Engineer: This site mixes exposed hydrophobic side chains with charged ones. How can an antibody cover the former without leaving the latter unpaired? The target is an Actinomyces protein containing a resolvase/invertase-type recombinase catalytic domain: MHTPEEIIIPGSRAIGYRRIIPDDSIASISRCCQQYSLNNIGLYYDLPDETAGIDRALHVAASPANNIRYLITPTIDHPTGGSQERYHRLIGALAATGLGLIITKPEPTLITVRSNT

The starting Fv is: VH: DVQLQESGPSLVKPSQTLSLTCSVTGDSFTDDLWSWIRKFPGNRLEYMGYVDQFGYPSYNPSLKSRISITRDTSKNQYYLDLNSVTTEDTATYYCANLLEGYWGQGTLVTVSA VL: DIVLTQSPATLSVTPGNSVSLSCRASQSVEELLHWYQQKSHESPRLLIKYASKLESGIPSRFRGRGRGTRFRLSINSVETEDFGMYFCQQMYKRPFTFGGGTKLEIK

Co-folded model of the target and the binder:
Amino acid sequence: MHTPEEIIIPGSRAIGYRRIIPDDSIASISRCCQQYSLNNIGLYYDLPDETAGIDRALHVAASPANNIRYLITPTIDHPTGGSQERYHRLIGALAATGLGLIITKPEPTLITVRSNT
Amino acid sequence: DVQLQESGPSLVKPSQTLSLTCSVTGDSFTDDLWSWIRKFPGNRLEYMGYVDQFGYPSYNPSLKSRISITRDTSKNQYYLDLNSVTTEDTATYYCANLLEGYWGQGTLVTVSA
Amino acid sequence: DIVLTQSPATLSVTPGNSVSLSCRASQSVEELLHWYQQKSHESPRLLIKYASKLESGIPSRFRGRGRGTRFRLSINSVETEDFGMYFCQQMYKRPFTFGGGTKLEIK
Repeated sequence: MHTPEEIIIPGSRAIGYRRIIPDDSIASISRCCQQYSLNNIGLYYDLPDETAGIDRALHVAASPANNIRYLITPTIDHPTGGSQERYHRLIGALAATGLGLIITKPEPTLITVRSNT
Repeated sequence: DVQLQESGPSLVKPSQTLSLTCSVTGDSFTDDLWSWIRKFPGNRLEYMGYVDQFGYPSYNPSLKSRISITRDTSKNQYYLDLNSVTTEDTATYYCANLLEGYWGQGTLVTVSA
Repeated sequence: DIVLTQSPATLSVTPGNSVSLSCRASQSVEELLHWYQQKSHESPRLLIKYASKLESGIPSRFRGRGRGTRFRLSINSVETEDFGMYFCQQMYKRPFTFGGGTKLEIK
């Protein structure tokens, strides 16, 4: 038995994110949205050393008016660029907003981060 | 599949603005870098810039403030405006979605007095 | 800007023989180098992404390799349909520059 936060909720609004890195899972975000009936309202991109795309995605997702429940990305290396500093920033942002992270490879997996309070 | 098609004038006079339209059809995965690239005589390709799904542009610094790339999502079109053209702007102009790598057929624009 | 230098400028080959085209970057682009083919009167066609990943529908006689600053496109047993221009492009850093191209022509 798991909590409601552990289940991907059909019909939820989502945004996708990818980094331009060697990755053969180009369509995995679209497949995930089809599988779980997610309303993908946009995709954000970064070049290898950029952060503006992920920062913009998190900013948009943080606005209550956008009603975005999920950030969808192929692997954790996309939003973090393999950086431990960026990983910790991402985890902090997820905890602060309640945004769910869906990793699509190898299979869609929902990650939720809770505040320690 | 996505299809892109350029349209606009084939002849422009020096000092005028070159204006082109890219019409996008097919499966609309509109989340890409909606780009303009040109090919000069002699087969040199130049990346000009793009507009993203939210209307934010990014331009090649070599074109500085002469270039504008905009989008009309209701028409599924995006546009190139290149100001103050000279004969050196004579080229075949392509629209392309750079992440997926689909290109239009290209349109030759000649800048001549 | 990252400069991509392609060599040779022209490569003459008899169909059935194999060729290799070179692209050299002025600084590392890691694996973010792509190869395009453009035949006469056609639009560019993406052959290879990320130095070595063959795009769907591209014949297996095309092969890319390289990392960093040195890249090659190989065509095993060239067919008559392969003649035309070949361009490399980097997507590591804006602006996304192209190489000067290699013309593959019949010998």

Analyst: All structures and binding outcomes here are computed, not measured. Numbering is sequential along each chain. Antibody residues are marked VH or VL, and unmarked residues are the target's.

Engineer: With the start as our reference, VL Met91 grazes Ile20 and Leu47. Is VL Met91Leu an upgrade?

Analyst: No, it's a predicted sideways move, so the reference stays. Leucine brushes only Leu47, apparently an even trade between marginal hydrophobic side chains.

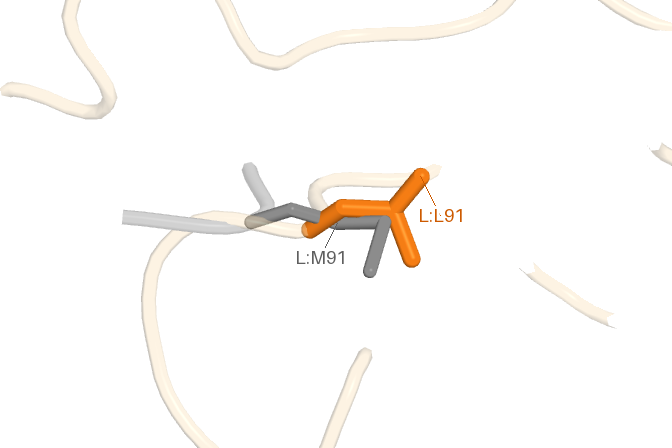
VL Met91Leu, with no target residue near enough to draw; close-ups show old side chains gray, new ones orange and target residues blue. These views use one predicted model apiece and draw its polar contacts as dashes; a bond that most other predictions lack is treated as absent in the text.

Engineer: VH Asp32 has no steady contact, VH Gln53 lies against Gly42 and Leu43, hydrogen-bonding to the latter's backbone, and VH Phe54 meets Tyr44. Is VH Asp32Asn/Gln53Glu/Phe54Asn a stronger or weaker binder?

Analyst: Stronger, as predicted, and it becomes the reference. VH Asn32 brushes Leu43 and Tyr45, VH Glu53 keeps only the Leu43 packing, and VH Asn54 still meets Tyr44. VH Glu100 also reaches Ile26. No single replacement can take the credit.

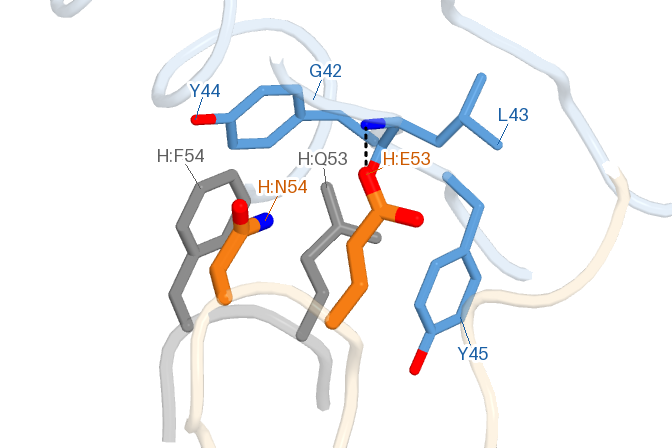
VH Phe54Asn and Gln53Glu beside Gly42, Leu43, Tyr44 and Tyr45.

Engineer: VH Tyr50 packs against Tyr45 and hydrogen-bonds to it. What does VH Tyr50Arg do to the complex's strength?

Analyst: Nothing notable in the prediction, so it isn't kept. Arginine preserves both interactions, which may explain the tie, though VH Glu100 leaves Ile26.

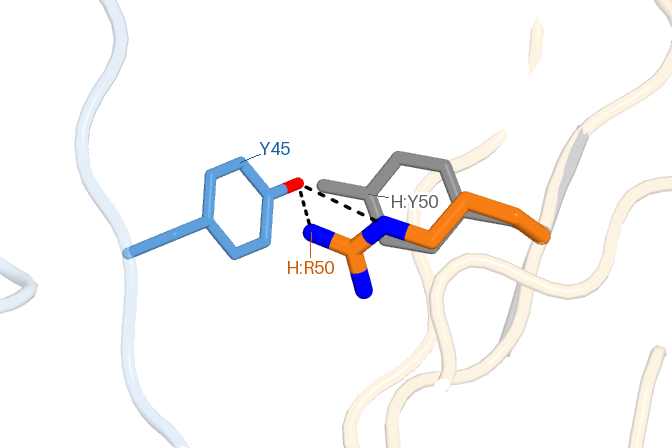
VH Tyr50Arg beside Tyr45.

Engineer: VH Leu33 also rests on Tyr45. Would VH Leu33His bind less well?

Analyst: No, it's expected to bind better and becomes the reference. Histidine keeps the packing and adds a hydrogen bond to Tyr45. That probably outweighs losing VH Glu53's contact with Leu43 and VL Tyr50's bond to the Ile21 backbone.

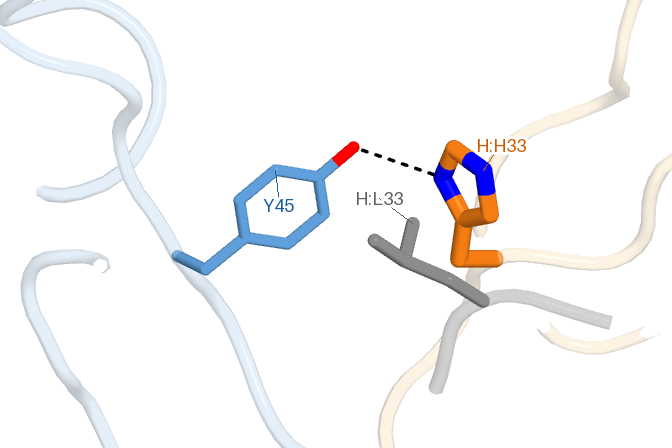
VH Leu33His beside Tyr45.

Engineer: VH Phe29 now nestles among Ile29, Ser30, Cys33, Asn40 and Leu43. VH Asn32 bonds to the Leu43 backbone, and VL Tyr50 covers Ile20, Ile21 and Pro22. Is VH Phe29Thr/Asn32Lys/VL Tyr50Leu an upgrade?

Analyst: No, it's a large predicted downgrade. No reliable binding arrangement emerges, so there are no new contacts to interpret. Removing both aromatic rings may cost too much packing.

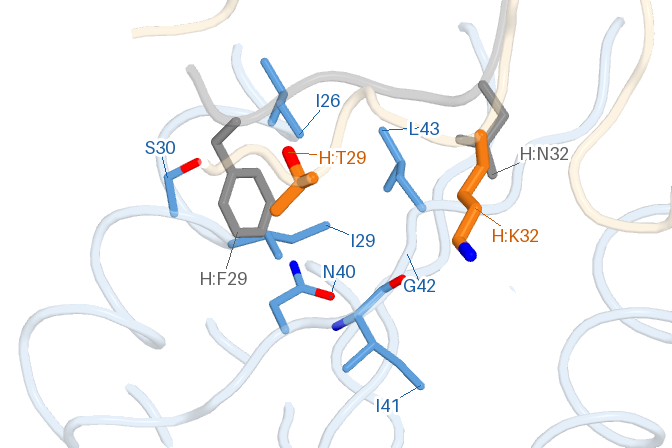
VH Phe29Thr and Asn32Lys near Ile26, Ile29, Ser30, Asn40 and Leu43.

Engineer: VH Asp31 forms a salt bridge with Arg18, VH Leu99 touches Tyr45, and VL Tyr50 covers Ile20 through Pro22. Is VH Asp31Thr/Leu99Met/VL Tyr50Arg stronger or weaker?

Analyst: Weaker, by prediction. VH Thr31 hydrogen-bonds to Arg18, and VH Met99 touches Ile20 and Tyr45. VL Arg50 bonds to the Pro22 backbone and pairs with Asp24, but sits near Arg18. Losing a negative partner while gaining a positive neighbour plausibly leaves Arg18 worse off.

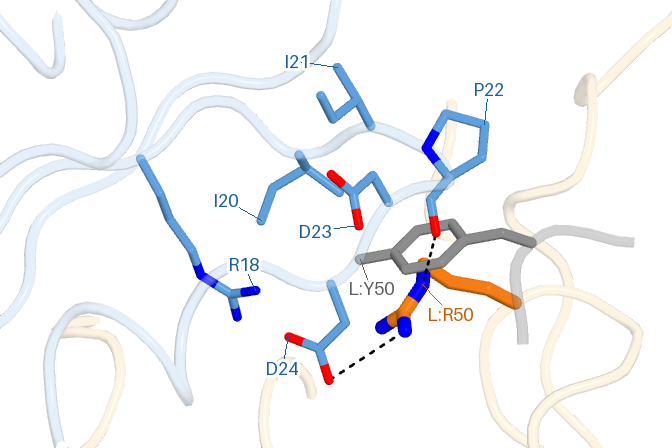
VL Tyr50Arg among Arg18, Ile20, Ile21, Pro22 and Asp24.

Engineer: VH Phe29 occupies its patch around Cys33, VH Glu53 has no steady partner, and VH Leu99 touches Tyr45. What does VH Phe29Leu/Glu53Asp/Leu99Phe do to the complex?

Analyst: It's predicted to weaken it. VH Phe99 reaches Ile20 and Tyr45, and VH Asp53 grazes Leu43, but VH Leu29 only skims Ile26 and Ser30. Hydrophobicity alone may not replace the ring.

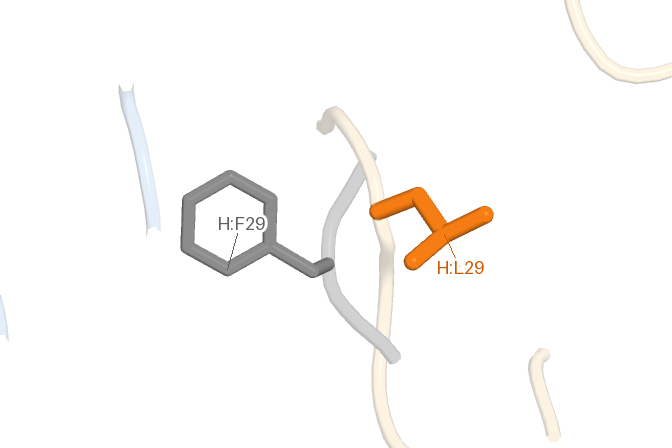
VH Phe29Leu, with the old binder laid onto the new pose and no target residue near enough to draw.

Engineer: VL Leu32 contacts Ile20 and Pro48, VL Lys53 contacts Pro22, and VH Phe29 has the same patch. Would VH Phe29Val/VL Leu32Tyr/Lys53Arg bind less well?

Analyst: Yes, far less well in the prediction. The antibody finds no dependable placement, so the contacts cannot tell us why.

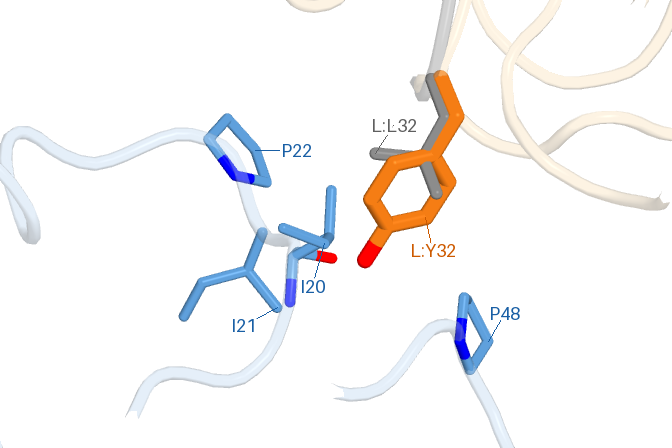
VL Leu32Tyr, laid onto the earlier design's pose, beside Ile20, Ile21, Pro22 and Pro48.

Engineer: Take VH Phe29 on that patch, VH Leu99 on Tyr45 and VL Tyr50 on Ile20 through Pro22. Is VH Phe29Ala/Leu99Arg/VL Tyr50Gly an upgrade?

Analyst: No, the computed downgrade is large. VH Ala29 holds no steady contact, and VL Gly50 scarcely reaches Pro22. VH Arg99 packs against Ile20 and Tyr45 but crowds Arg18 with like charge, and VH Glu100 loses its bridge to Arg18. Lost packing and repulsion probably combine.

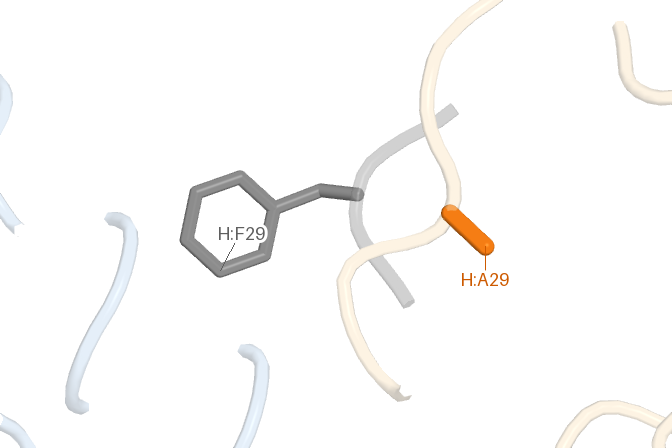
VH Phe29Ala, with the old binder laid onto the new pose and no target residue near enough to draw.

Engineer: VH His33 and VL Arg94 both hydrogen-bond to Tyr45. VL Arg94 also lies against Leu47 and pairs with Glu50, while VH Glu53 is unengaged. Is VH His33Leu/Glu53Asn/VL Arg94His stronger or weaker?

Analyst: It's modelled as weaker. VH Leu33 merely packs against Tyr45, VH Asn53 stays unengaged, and VL His94 just grazes Leu47. VH Glu100 also loses Arg18. New contacts elsewhere apparently cannot repay the lost polar interactions.

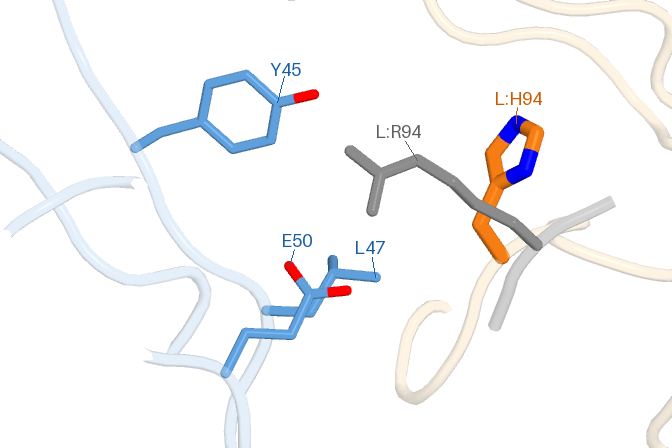
VL Arg94His beside Tyr45, Leu47 and Glu50.

Engineer: In the reference, VH Glu100 bridges to Arg18. What does VH Glu100Tyr do?

Analyst: It weakens the predicted complex. Tyrosine rests on Ile26 but cannot pair charges with Arg18, and VH Phe29 slips off Cys33. This lone replacement suggests the negative charge matters.

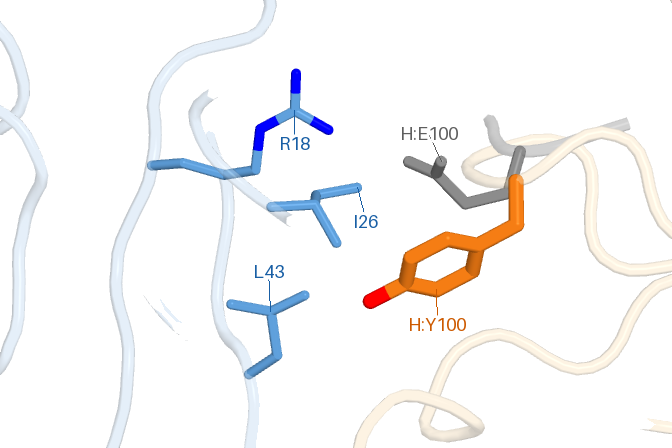
VH Glu100Tyr near Arg18, Ile26 and Leu43.

Engineer: VL Met91 now grazes just Leu47. Would VL Met91Leu bind less well in this background?

Analyst: No, it's predicted to bind better and becomes the reference. Leucine brushes Ile20 and Leu47, and VH Asp31 gains packing against Leu43. These small shifts hardly explain the gain, but the earlier tie suggests that background matters.

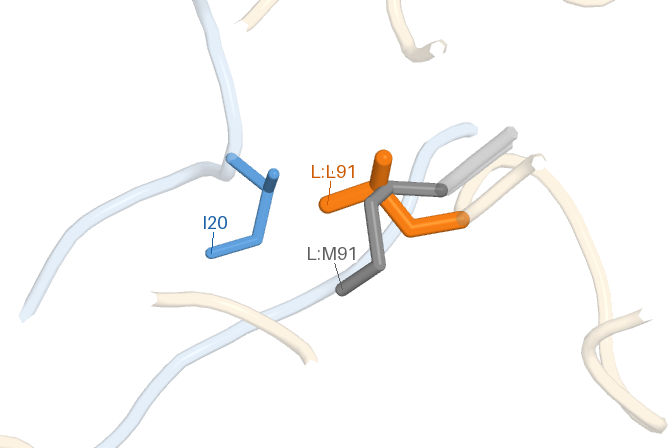
VL Met91Leu beside Ile20.

Engineer: VH Leu99 contacts Ile20 and Tyr45, VH Glu100 engages Arg18 and Ile26, and VL Leu91 brushes Ile20 and Leu47. Is VH Leu99Phe/Glu100Met/VL Leu91Phe an upgrade?

Analyst: No, it's a steep predicted downgrade. VH Phe99 adds Leu47, VL Phe91 presses on Ile20, and VH Met100 keeps Ile26. However, the VH Glu100 bridge disappears, as does one between VH Glu53 and Arg56. Extra hydrophobic bulk seems a poor exchange for those pairs.

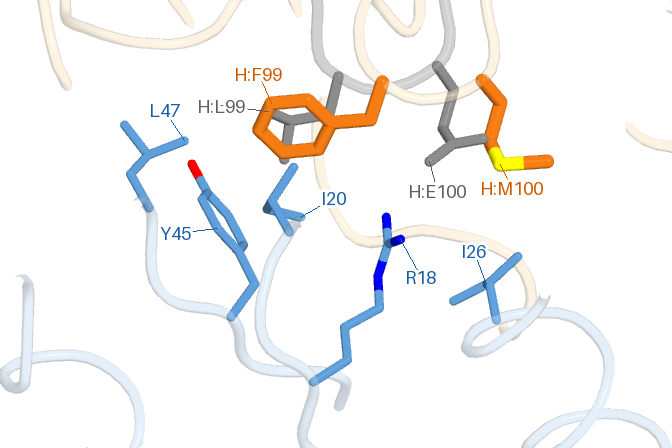
VH Leu99Phe and Glu100Met among Arg18, Ile20, Ile26, Tyr45 and Leu47.

Engineer: VL Leu32 sits against Ile20 and Pro48. Is VL Leu32Tyr alone stronger or weaker?

Analyst: Weaker, the prediction says. Tyrosine keeps both contacts, adds Ile21 and bonds to the Ile20 backbone, while VH Asp31 loses Leu43. The contacts don't clearly explain the drop.

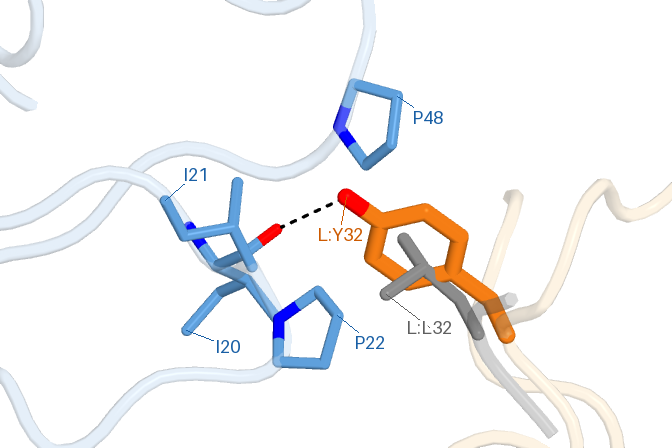
VL Leu32Tyr beside Ile20, Ile21, Pro22 and Pro48.

Engineer: VH Phe29 still fills its patch, VH His33 bonds to Tyr45, and VL Tyr50 covers Ile20 through Pro22. What does VH Phe29Thr/His33Ile/VL Tyr50Phe do?

Analyst: It greatly weakens the modelled complex. VL Phe50 preserves its packing, but VH Thr29 only skims Ser30, VH Ile33 cannot hydrogen-bond to Tyr45, and VH Glu53 loses Tyr44 and Arg56. The VH losses are the likelier cause.

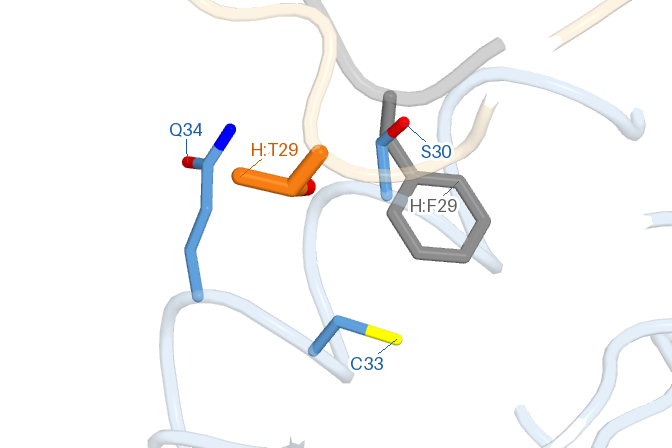
VH Phe29Thr, with the old binder laid onto the new pose, near Ser30, Cys33 and Gln34.

Engineer: Which design comes out best?

Analyst: VH Asp32Asn/Leu33His/Gln53Glu/Phe54Asn/VL Met91Leu. Its predicted binding is far better than the start's, with moderate confidence in the interface. Its sequence is: VH: DVQLQESGPSLVKPSQTLSLTCSVTGDSFTDNHWSWIRKFPGNRLEYMGYVDENGYPSYNPSLKSRISITRDTSKNQYYLDLNSVTTEDTATYYCANLLEGYWGQGTLVTVSA VL: DIVLTQSPATLSVTPGNSVSLSCRASQSVEELLHWYQQKSHESPRLLIKYASKLESGIPSRFRGRGRGTRFRLSINSVETEDFGMYFCQQLYKRPFTFGGGTKLEIK

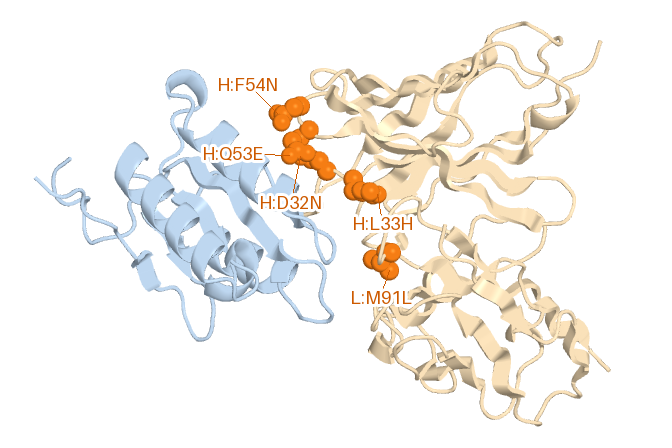
The final complex, with the target pale blue, the binder pale orange and side chains that differ from the start as orange spheres.

Engineer: What does this target want from a binder?

Analyst: The predictions favor hydrophobic packing supported by matched charges. Acidic VH Asp31 and Glu100 face Arg18, acidic VH Asp52 and Glu53 face Arg56, and VL Arg94 pairs with Glu50. Tyr45 suits a partner that both packs and hydrogen-bonds, such as VH His33. Leucines at VH 99, VL 32 and VL 91 suit the surface around Ile20, while aromatic VL Tyr50, Tyr92 and Phe96 cover Pro22, Pro48 and Leu47, respectively.

They also favor keeping the VH Phe29 ring against the patch around Cys33: every mutant that shrinks it fares worse, although each carries other replacements. The predictions argue against positive charge near Arg18, trading salt bridges for bulk, and assuming that more contacts mean tighter predicted binding.